Substitutions in a minibinder against a bacterial thioesterase

The surface covered by the binder on this thioesterase from Gammaproteobacteria comprised a threonine-rich strand and its neighbors, a hydrophobic patch on a helix, and a loop bearing arginines. The binder was a helical protein of 82 residues. All complexes were modelled, so structures and binding outcomes alike are predictions, not measurements.

Target sequence: MKPVLSPAEVERLLHDGLPSAAGLRVLELEAGRATIRMPVDASMVRPGGTLSGPMMFAAADSAMYAVILGHLGPELLAVTTDTTIHFLRRPPLRDVDAEARILKLGRRLVICQVEIRTVDEAEPVAVATGTYSLPPRPAPV

Starting binder sequence: SNEERLEELMKEMESIVIEMHKVLFENDDEKEIDKLLEELSKVKKKAIKTAKKVLASGNEEHFEKSFENGVLTFADYMEILN

Folding the sequences together gives this model.
Amino acid sequence: MKPVLSPAEVERLLHDGLPSAAGLRVLELEAGRATIRMPVDASMVRPGGTLSGPMMFAAADSAMYAVILGHLGPELLAVTTDTTIHFLRRPPLRDVDAEARILKLGRRLVICQVEIRTVDEAEPVAVATGTYSLPPRPAPV
Amino acid sequence: SNEERLEELMKEMESIVIEMHKVLFENDDEKEIDKLLEELSKVKKKAIKTAKKVLASGNEEHFEKSFENGVLTFADYMEILN
């Protein structure tokens, strides 16, 4: 499985499709995986000085969408059906890198895994799995 | 209660997701997955309505816990907040 889009092309599609993803970067796009960086600012802070759960969901969702778009192309309207996230460590207020991998590519469903780290930390702060639904493709007649 | 109803709906959604994954791994039957996706959409609409009521009643902790176990997505979360 090889990407059909560049990181820059996927980044542009994410910005167009996810208005809340302003400033998001696609750092890597390789065979079956993508890494995105989501910038963090004070508006994303919950009481107690950590990244909010919804922001961690956004990072996971964006990474999964990036790996799917990068491998299946820009015409694909993929929709998340479920996402399970496990918070492992309290994240500091720093940008996050989310690395998504395609685990299973079916005809109508794609399953991905995501590891989320704050920048410059080796241990993940969260892990997620998720499923995207794909539109039906026309069968050869 | 709205909280109990939300839990029931979330369990129903989880059962549908588990069945979709089973079909995906066993035979990837598109028609069967399409039916399950449609069923999931109907239950999810009910869950979103119920979650709005739970949030309006001030039970934020129950609401947040429901998202940690993952059959409502970030898009669903944003819809509930609006």
């Amino acid at each position: 499985m090889k990407p059909v889009l560049s990181p820059a092309e996927v980044e542009r599609l994410l910005h167009d499709g996810l208005p809340s993803a302003a400033g998001l970067r696609v750092l890597e796009l390789e065979a079956g995986r993508a890494t995105i960086r989501m910038p963090v600012d004070a508006s994303m802070v919950r009481p107690g000085g950590t990244l909010s759960g919804p922001m961690m969901f956004a990072a996971a969702d964006s990474a999964m969408y990036a790996v799917i778009l990068g491998h299946l192309g820009p015409e694909l309207l993929a929709v998340t059906t479920d996402t399970t996230i496990h918070f492992l460590r309290r994240p500091p207020l720093r940008d996050v890198d989310a690395e998504a991998r395609i685990l299973k590519l079916g005809r109508r469903l794609v399953i991905c895994q995501v590891e989320i780290r704050t920048v410059d930390e080796a241990e993940p702060v969260a892990v997620a799995t998720g499923t995207y639904s794909l539109p039906p493709r026309p069968a050869p007649v | 209660s709205n909280e109990e109803r939300l839990e029931e709906l979330m369990k129903e959604m989880e059962s549908i997701v588990i069945e979709m994954h089973k079909v995906l791994f066993e035979n990837d039957d598109e028609k069967e997955i399409d039916k399950l996706l449609e069923e999931l959409s109907k239950v999810k609409k009910k869950a979103i309505k119920t979650a709005k009521k739970v949030l309006a009643s001030g039970n934020e902790e129950h609401f947040e816990k429901s998202f940690e176990n993952g059959v409502l997505t970030f898009a669903d979360y944003m819809e509930i907040l609006n």

Each candidate was made from the running best, initially the starting design, and compared with it. Substitutions, always in the binder, came in pairs, so their individual effects could only be inferred.

The first candidate was H21->F + T73->V. H21, in helix 1, lay against target I111 and hydrogen-bonded to T131, while the loop residue T73 touched target T80 and D82. Predicted binding was essentially unchanged, and the starting design was kept. The phenylalanine rested on target I111 and T131, and the valine added target T83, though binder K44 lost its hydrogen bond. Nonpolar contact may have offset the lost polar bonds.

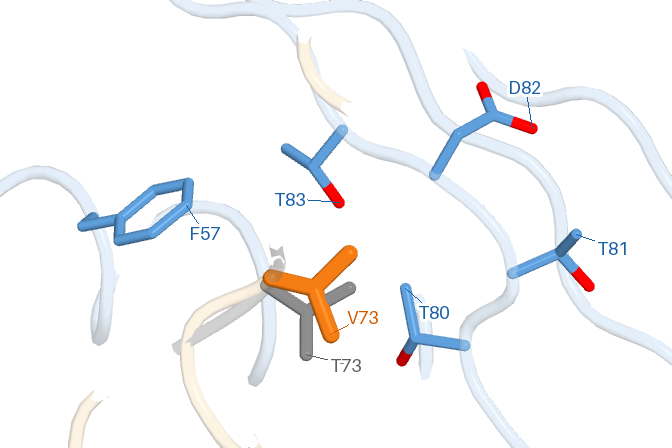
T73->V beside target T80, D82 and T83, with the old side chain gray, the new one orange and target residues blue. Each close-up shows one of several predicted models, with close polar atoms joined by dashes; some don't hold up in repeat predictions, and the text doesn't count them.

Next came K44->N + F74->K. K44, in helix 2, hydrogen-bonded to the backbone of target T81, and F74, in helix 4, covered target P54, F57 and A58. The modelled interaction stayed about as strong, and the pair was not adopted. The asparagine made no lasting contact, the lysine only grazed target A58, and other packing was lost. The contacts do not explain why this cost so little.

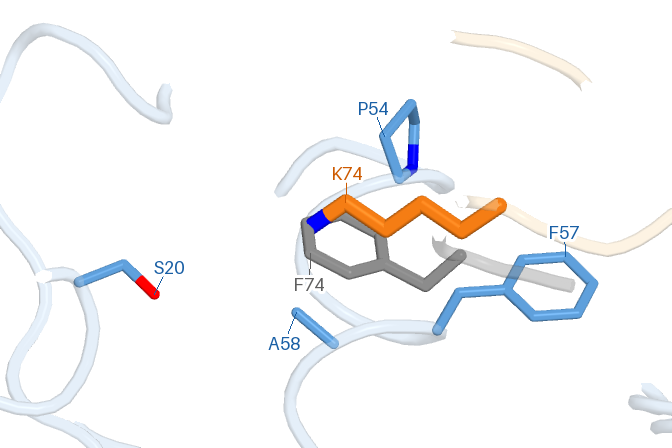
F74->K with target P54, F57 and A58.

H21->I + I33->F replaced the histidine beside target I111 and T131 and a helix 2 isoleucine resting on target L109. Predicted binding was greatly reduced. The binder could not be placed reliably, leaving no new contacts to read. A branched side chain at 21 or a bulky ring at 33 may have fitted poorly against the strands.

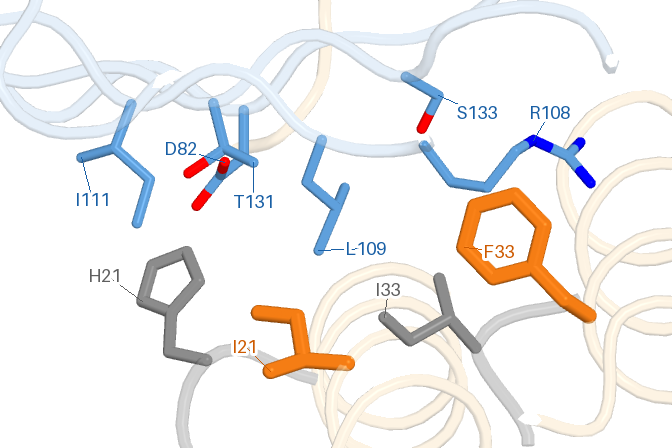
H21->I + I33->F with target L109, I111 and T131.

In E64->L + T73->E, the original helix 3 glutamate formed a salt bridge with target R46, and the threonine met target T80 and D82. There was little change in predicted binding, so the running best stood. The leucine brushed target P54, and the new glutamate kept contact with target T80. The salt bridge from position 64 appeared dispensable.

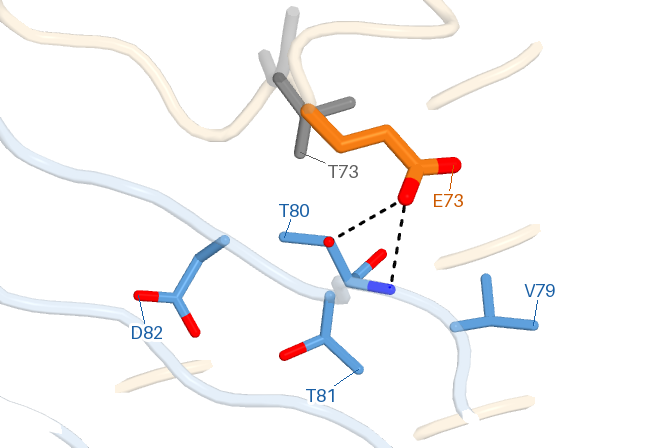
T73->E with target T80, T81 and D82.

V17->A + E30->N altered a helix 1 valine touching target D82 and a helix 2 glutamate that lay along target R107 and R108, forming a salt bridge with R107. The modelled interaction got weaker. No dependable pose emerged, but shrinking the valine or removing a negative charge beside the arginines could each have contributed.

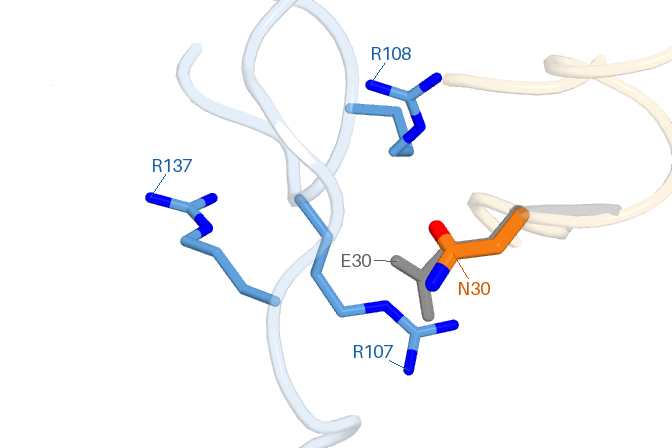
E30->N with target R107, R108 and R137.

V17->L + L37->E changed the same valine next to target D82, along with a helix 2 leucine that contacted target S133. Predicted binding was reduced. The binder's placement was again uncertain. The larger residue at 17 may have crowded the strand, or the glutamate may have put a charge where a nonpolar group fitted better.

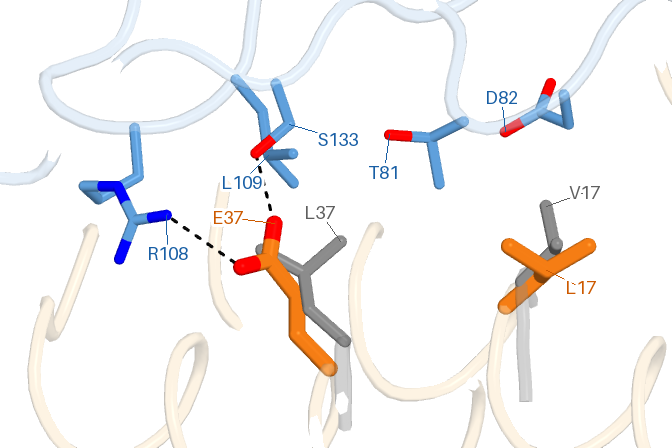
V17->L + L37->E with target D82, L109 and S133.

Both substitutions in H62->F + F67->Y lay in helix 3, where H62 had no consistent target contact and F67 leaned on target F57. Predicted binding was greatly improved, and this candidate became the running best. Binder F62 still made no stable contact, Y67 stayed on target F57, and binder V71 gained a backbone hydrogen bond with the backbone of target T83. The pair may have seated the binder's loop better along the strand, though neither substitution can be credited alone.

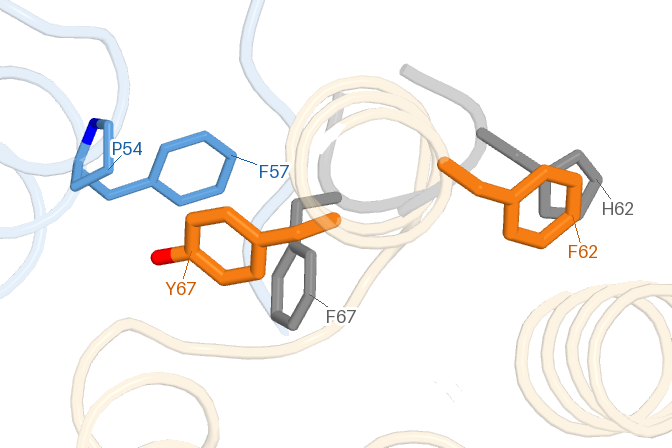
H62->F + F67->Y with target P54 and F57.

With F62 and Y67 carried forward, the next candidate was L24->E + E68->F. L24, in helix 1, sat among target K104, L109 and I111, while E68, in helix 3, touched target F87 and formed a salt bridge with R46. The modelled interaction got much weaker. Yet the new glutamate paired with target K104, and the phenylalanine spread over target G53, P54, F57 and F87. Placing a carboxylate among hydrophobic residues, or losing the R46 bridge, may have outweighed these additions.

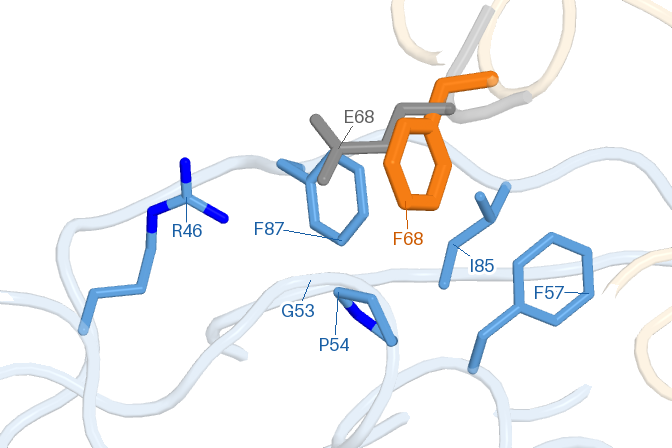
E68->F with target R46, P54, F57 and F87.

I33->R + F74->H replaced the isoleucine on target L109 and the ring that now covered target M44, P54, F57 and A58. A large reduction in predicted binding followed, with no trustworthy pose. Both substitutions brought polar groups to nonpolar surfaces. Since lysine at 74 had been tolerated, albeit in an earlier background, suspicion fell somewhat more on position 33.

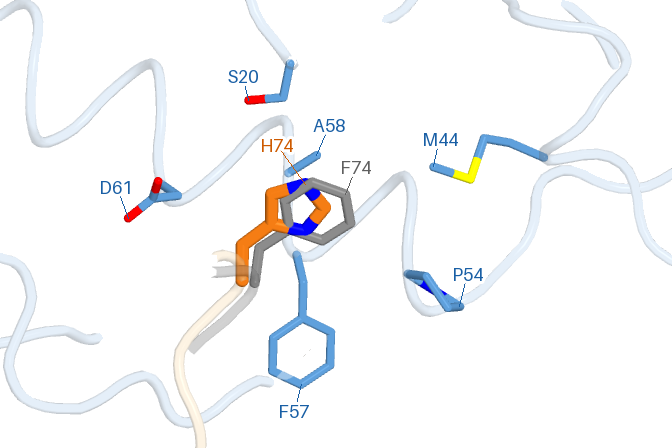
F74->H laid onto the earlier design's pose, with target M44, P54, F57 and A58.

In D28->H + Y67->W, the loop aspartate had touched target G106 and R107 and hydrogen-bonded to the R107 backbone, and the tyrosine had rested on target F57. Predicted binding was sharply reduced. The histidine nevertheless reached target R108 as well, and the tryptophan added target P54, so the contacts offer no clear explanation. Lost negative charge near the arginines or excess bulk at 67 are possibilities.

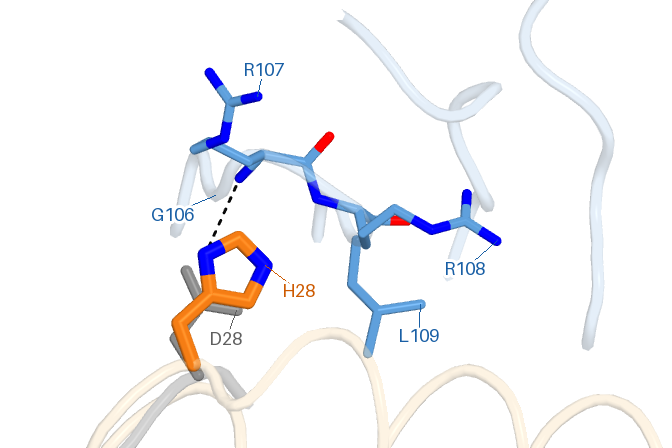
D28->H with target G106, R107 and R108.

D29->E + L37->G involved a loop aspartate with no regular target partner and the leucine lying on target L109 and S133. The modelled interaction became far weaker. Neither new residue held a contact, and the bond between binder V71 and target T83 disappeared. Glycine removes a packing side chain and tends to destabilize helices, making it the likelier cause.

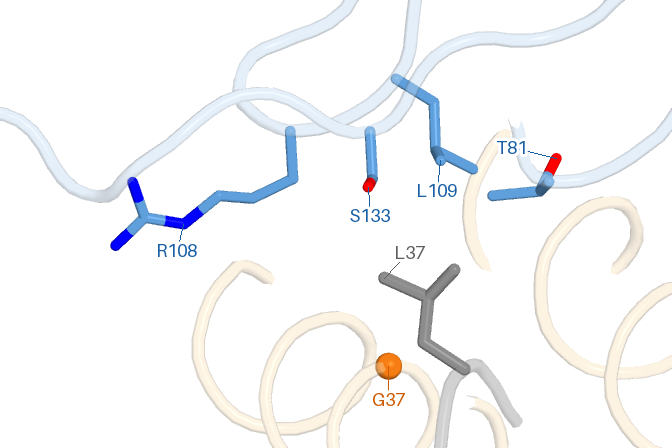
L37->G with target T81, L109 and S133.

Y67->Q + L72->F exchanged the tyrosine on target F57 and a loop leucine that skimmed target F57 and T83. This greatly reduced predicted binding. The glutamine only grazed target F57 and I85, the phenylalanine remained as marginal as the leucine, and binder F74 lost target P54. An aromatic ring at 67 probably suited target F57 better than a flexible amide did.

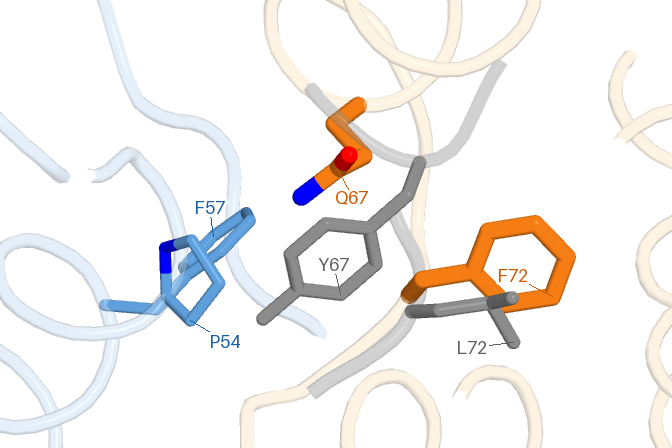
Y67->Q + L72->F with target P54 and F57.

L24->F + T73->V revisited the leucine among target K104, L109 and I111 and the threonine on target T80 and D82. The result was a much weaker modelled interaction. The binder shifted, with the phenylalanine reaching target G106 and the valine moving to target F57 and T83, while binder H21, D28 and K44 lost contacts. Because valine at 73 had been tolerated before, the large ring at 24 may have forced the shift.

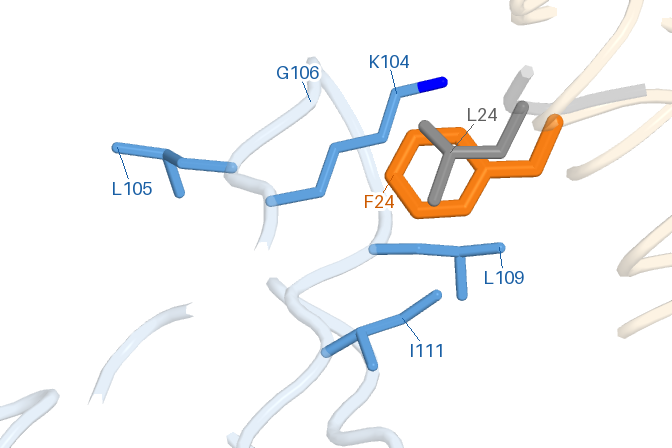
L24->F with target K104, G106, L109 and I111.

In E64->D + Y77->I, both original residues lay near target P54, the glutamate touching it lightly and the helix 4 tyrosine packing against it. Predicted binding was reduced by a wide margin. The aspartate made no steady contact, the isoleucine met target F57 instead, and binder V71 lost its bond to target T83. The earlier tolerance at 64 suggested that losing the tyrosine mattered more.

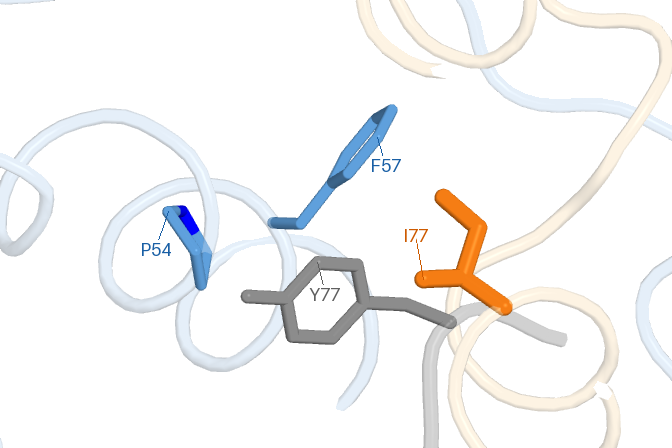
Y77->I with target P54 and F57.

M20->Q + L24->A changed helix 1, where M20 skimmed target T81, D82 and L109, and L24 pressed against target K104, L109 and I111. The modelled interaction got stronger, making this the running best. The glutamine settled on target L109, the alanine only brushed the leucine's former partners, and binder F25 gained contact with target L103. A smaller residue at 24 may have let its neighbors fit more closely, although the glutamine could also have helped.

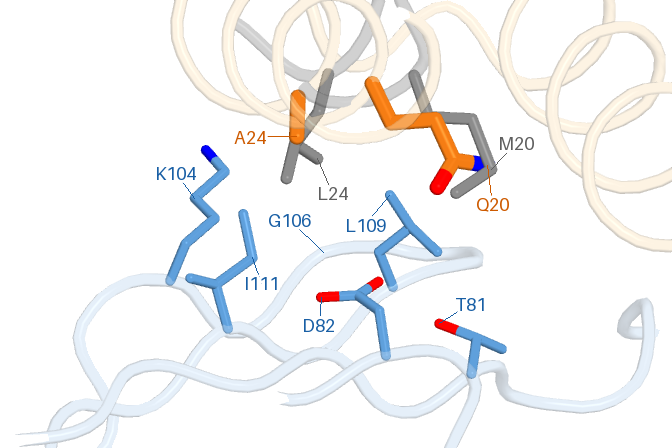
M20->Q + L24->A with target T81, K104, L109 and I111.

On the design now carrying Q20 and A24, L40->M + E64->K replaced a helix 2 leucine at the edge of target T81 and D82 and the glutamate grazing target P54. Predicted binding was about unchanged, and the pair was left behind. The methionine stayed peripheral and the lysine found no lasting partner, suggesting that neither position contributed much.

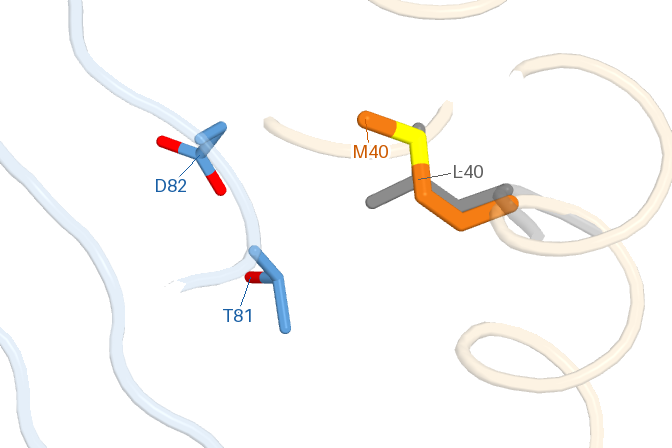
L40->M with target T81 and D82.

A24->L + E30->D altered the alanine lightly touching target K104, L109 and I111 and the glutamate bridged to target R107. The modelled interaction got far weaker. Leucine regained its old packing, but binder F25 lost target L103, and the aspartate lay against the arginines without a salt bridge. Renewed crowding at 24 and an acid too short at 30 were both plausible causes.

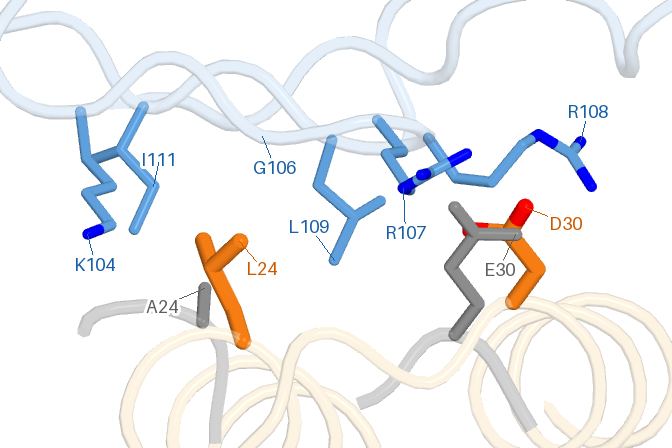
A24->L + E30->D with target K104, R107, R108 and L109.

E30->V + G70->H replaced the glutamate that lay along target R107 and R108 and a loop glycine just touching target T83 and T84. Predicted binding was greatly reduced. The valine contacted the arginines but could form no salt bridge. The histidine met target F57, and binder N69 gained a backbone bond to target I85, while binder F74 lost one to target D61. The missing charge or a rearranged loop may have been responsible.

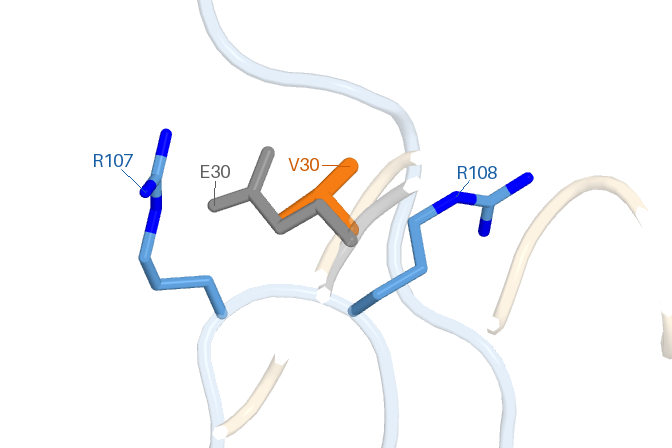
E30->V with target R107 and R108.

The best design overall carried M20->Q + L24->A + H62->F + F67->Y, and its predicted binding was greatly improved over the start, with a confidently modelled interface.

Final binder sequence: SNEERLEELMKEMESIVIEQHKVAFENDDEKEIDKLLEELSKVKKKAIKTAKKVLASGNEEFFEKSYENGVLTFADYMEILN

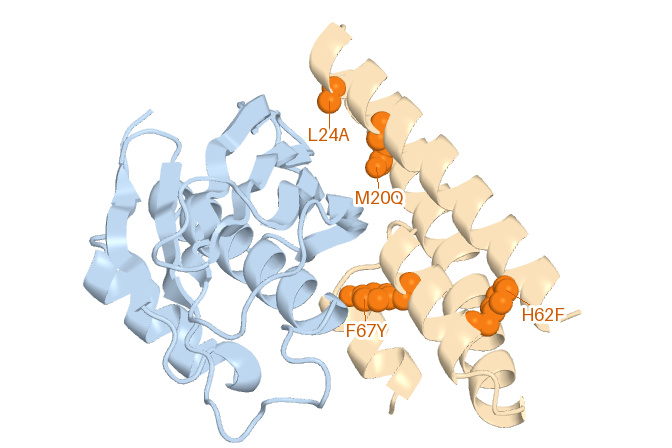
The final complex, with the target pale blue, the binder pale orange and side chains that differ from the start as orange spheres.

The predictions favored a binder that met each part of this surface with matching chemistry. At the target's R107 and R108 loop, that meant acidic binder residues D28, E30 and D34, with glutamate's reach at 30. Across the strands bearing target L103, L109 and I111, it meant hydrophobic F25, I33 and L37 on the binder, alongside H21 and a small A24 paired with Q20. Along target T80 to T83, binder V17 and T73 supplied packing and V71 a backbone hydrogen bond. Over target P54 and F57, the favored binder had aromatic Y67, F74 and Y77, though the need for F74 was less clear and Y67 arrived together with F62.

Binder positions 40, 44 and 64 appeared more forgiving. With the caution that every substitution had a partner, the predictions disfavored removing the acids at 28 or 30, adding bulk or charge at 24 or 33, placing glycine or glutamate at 37, and giving up the tyrosines at 67 or 77. Extra contacts alone did not ensure stronger predicted binding.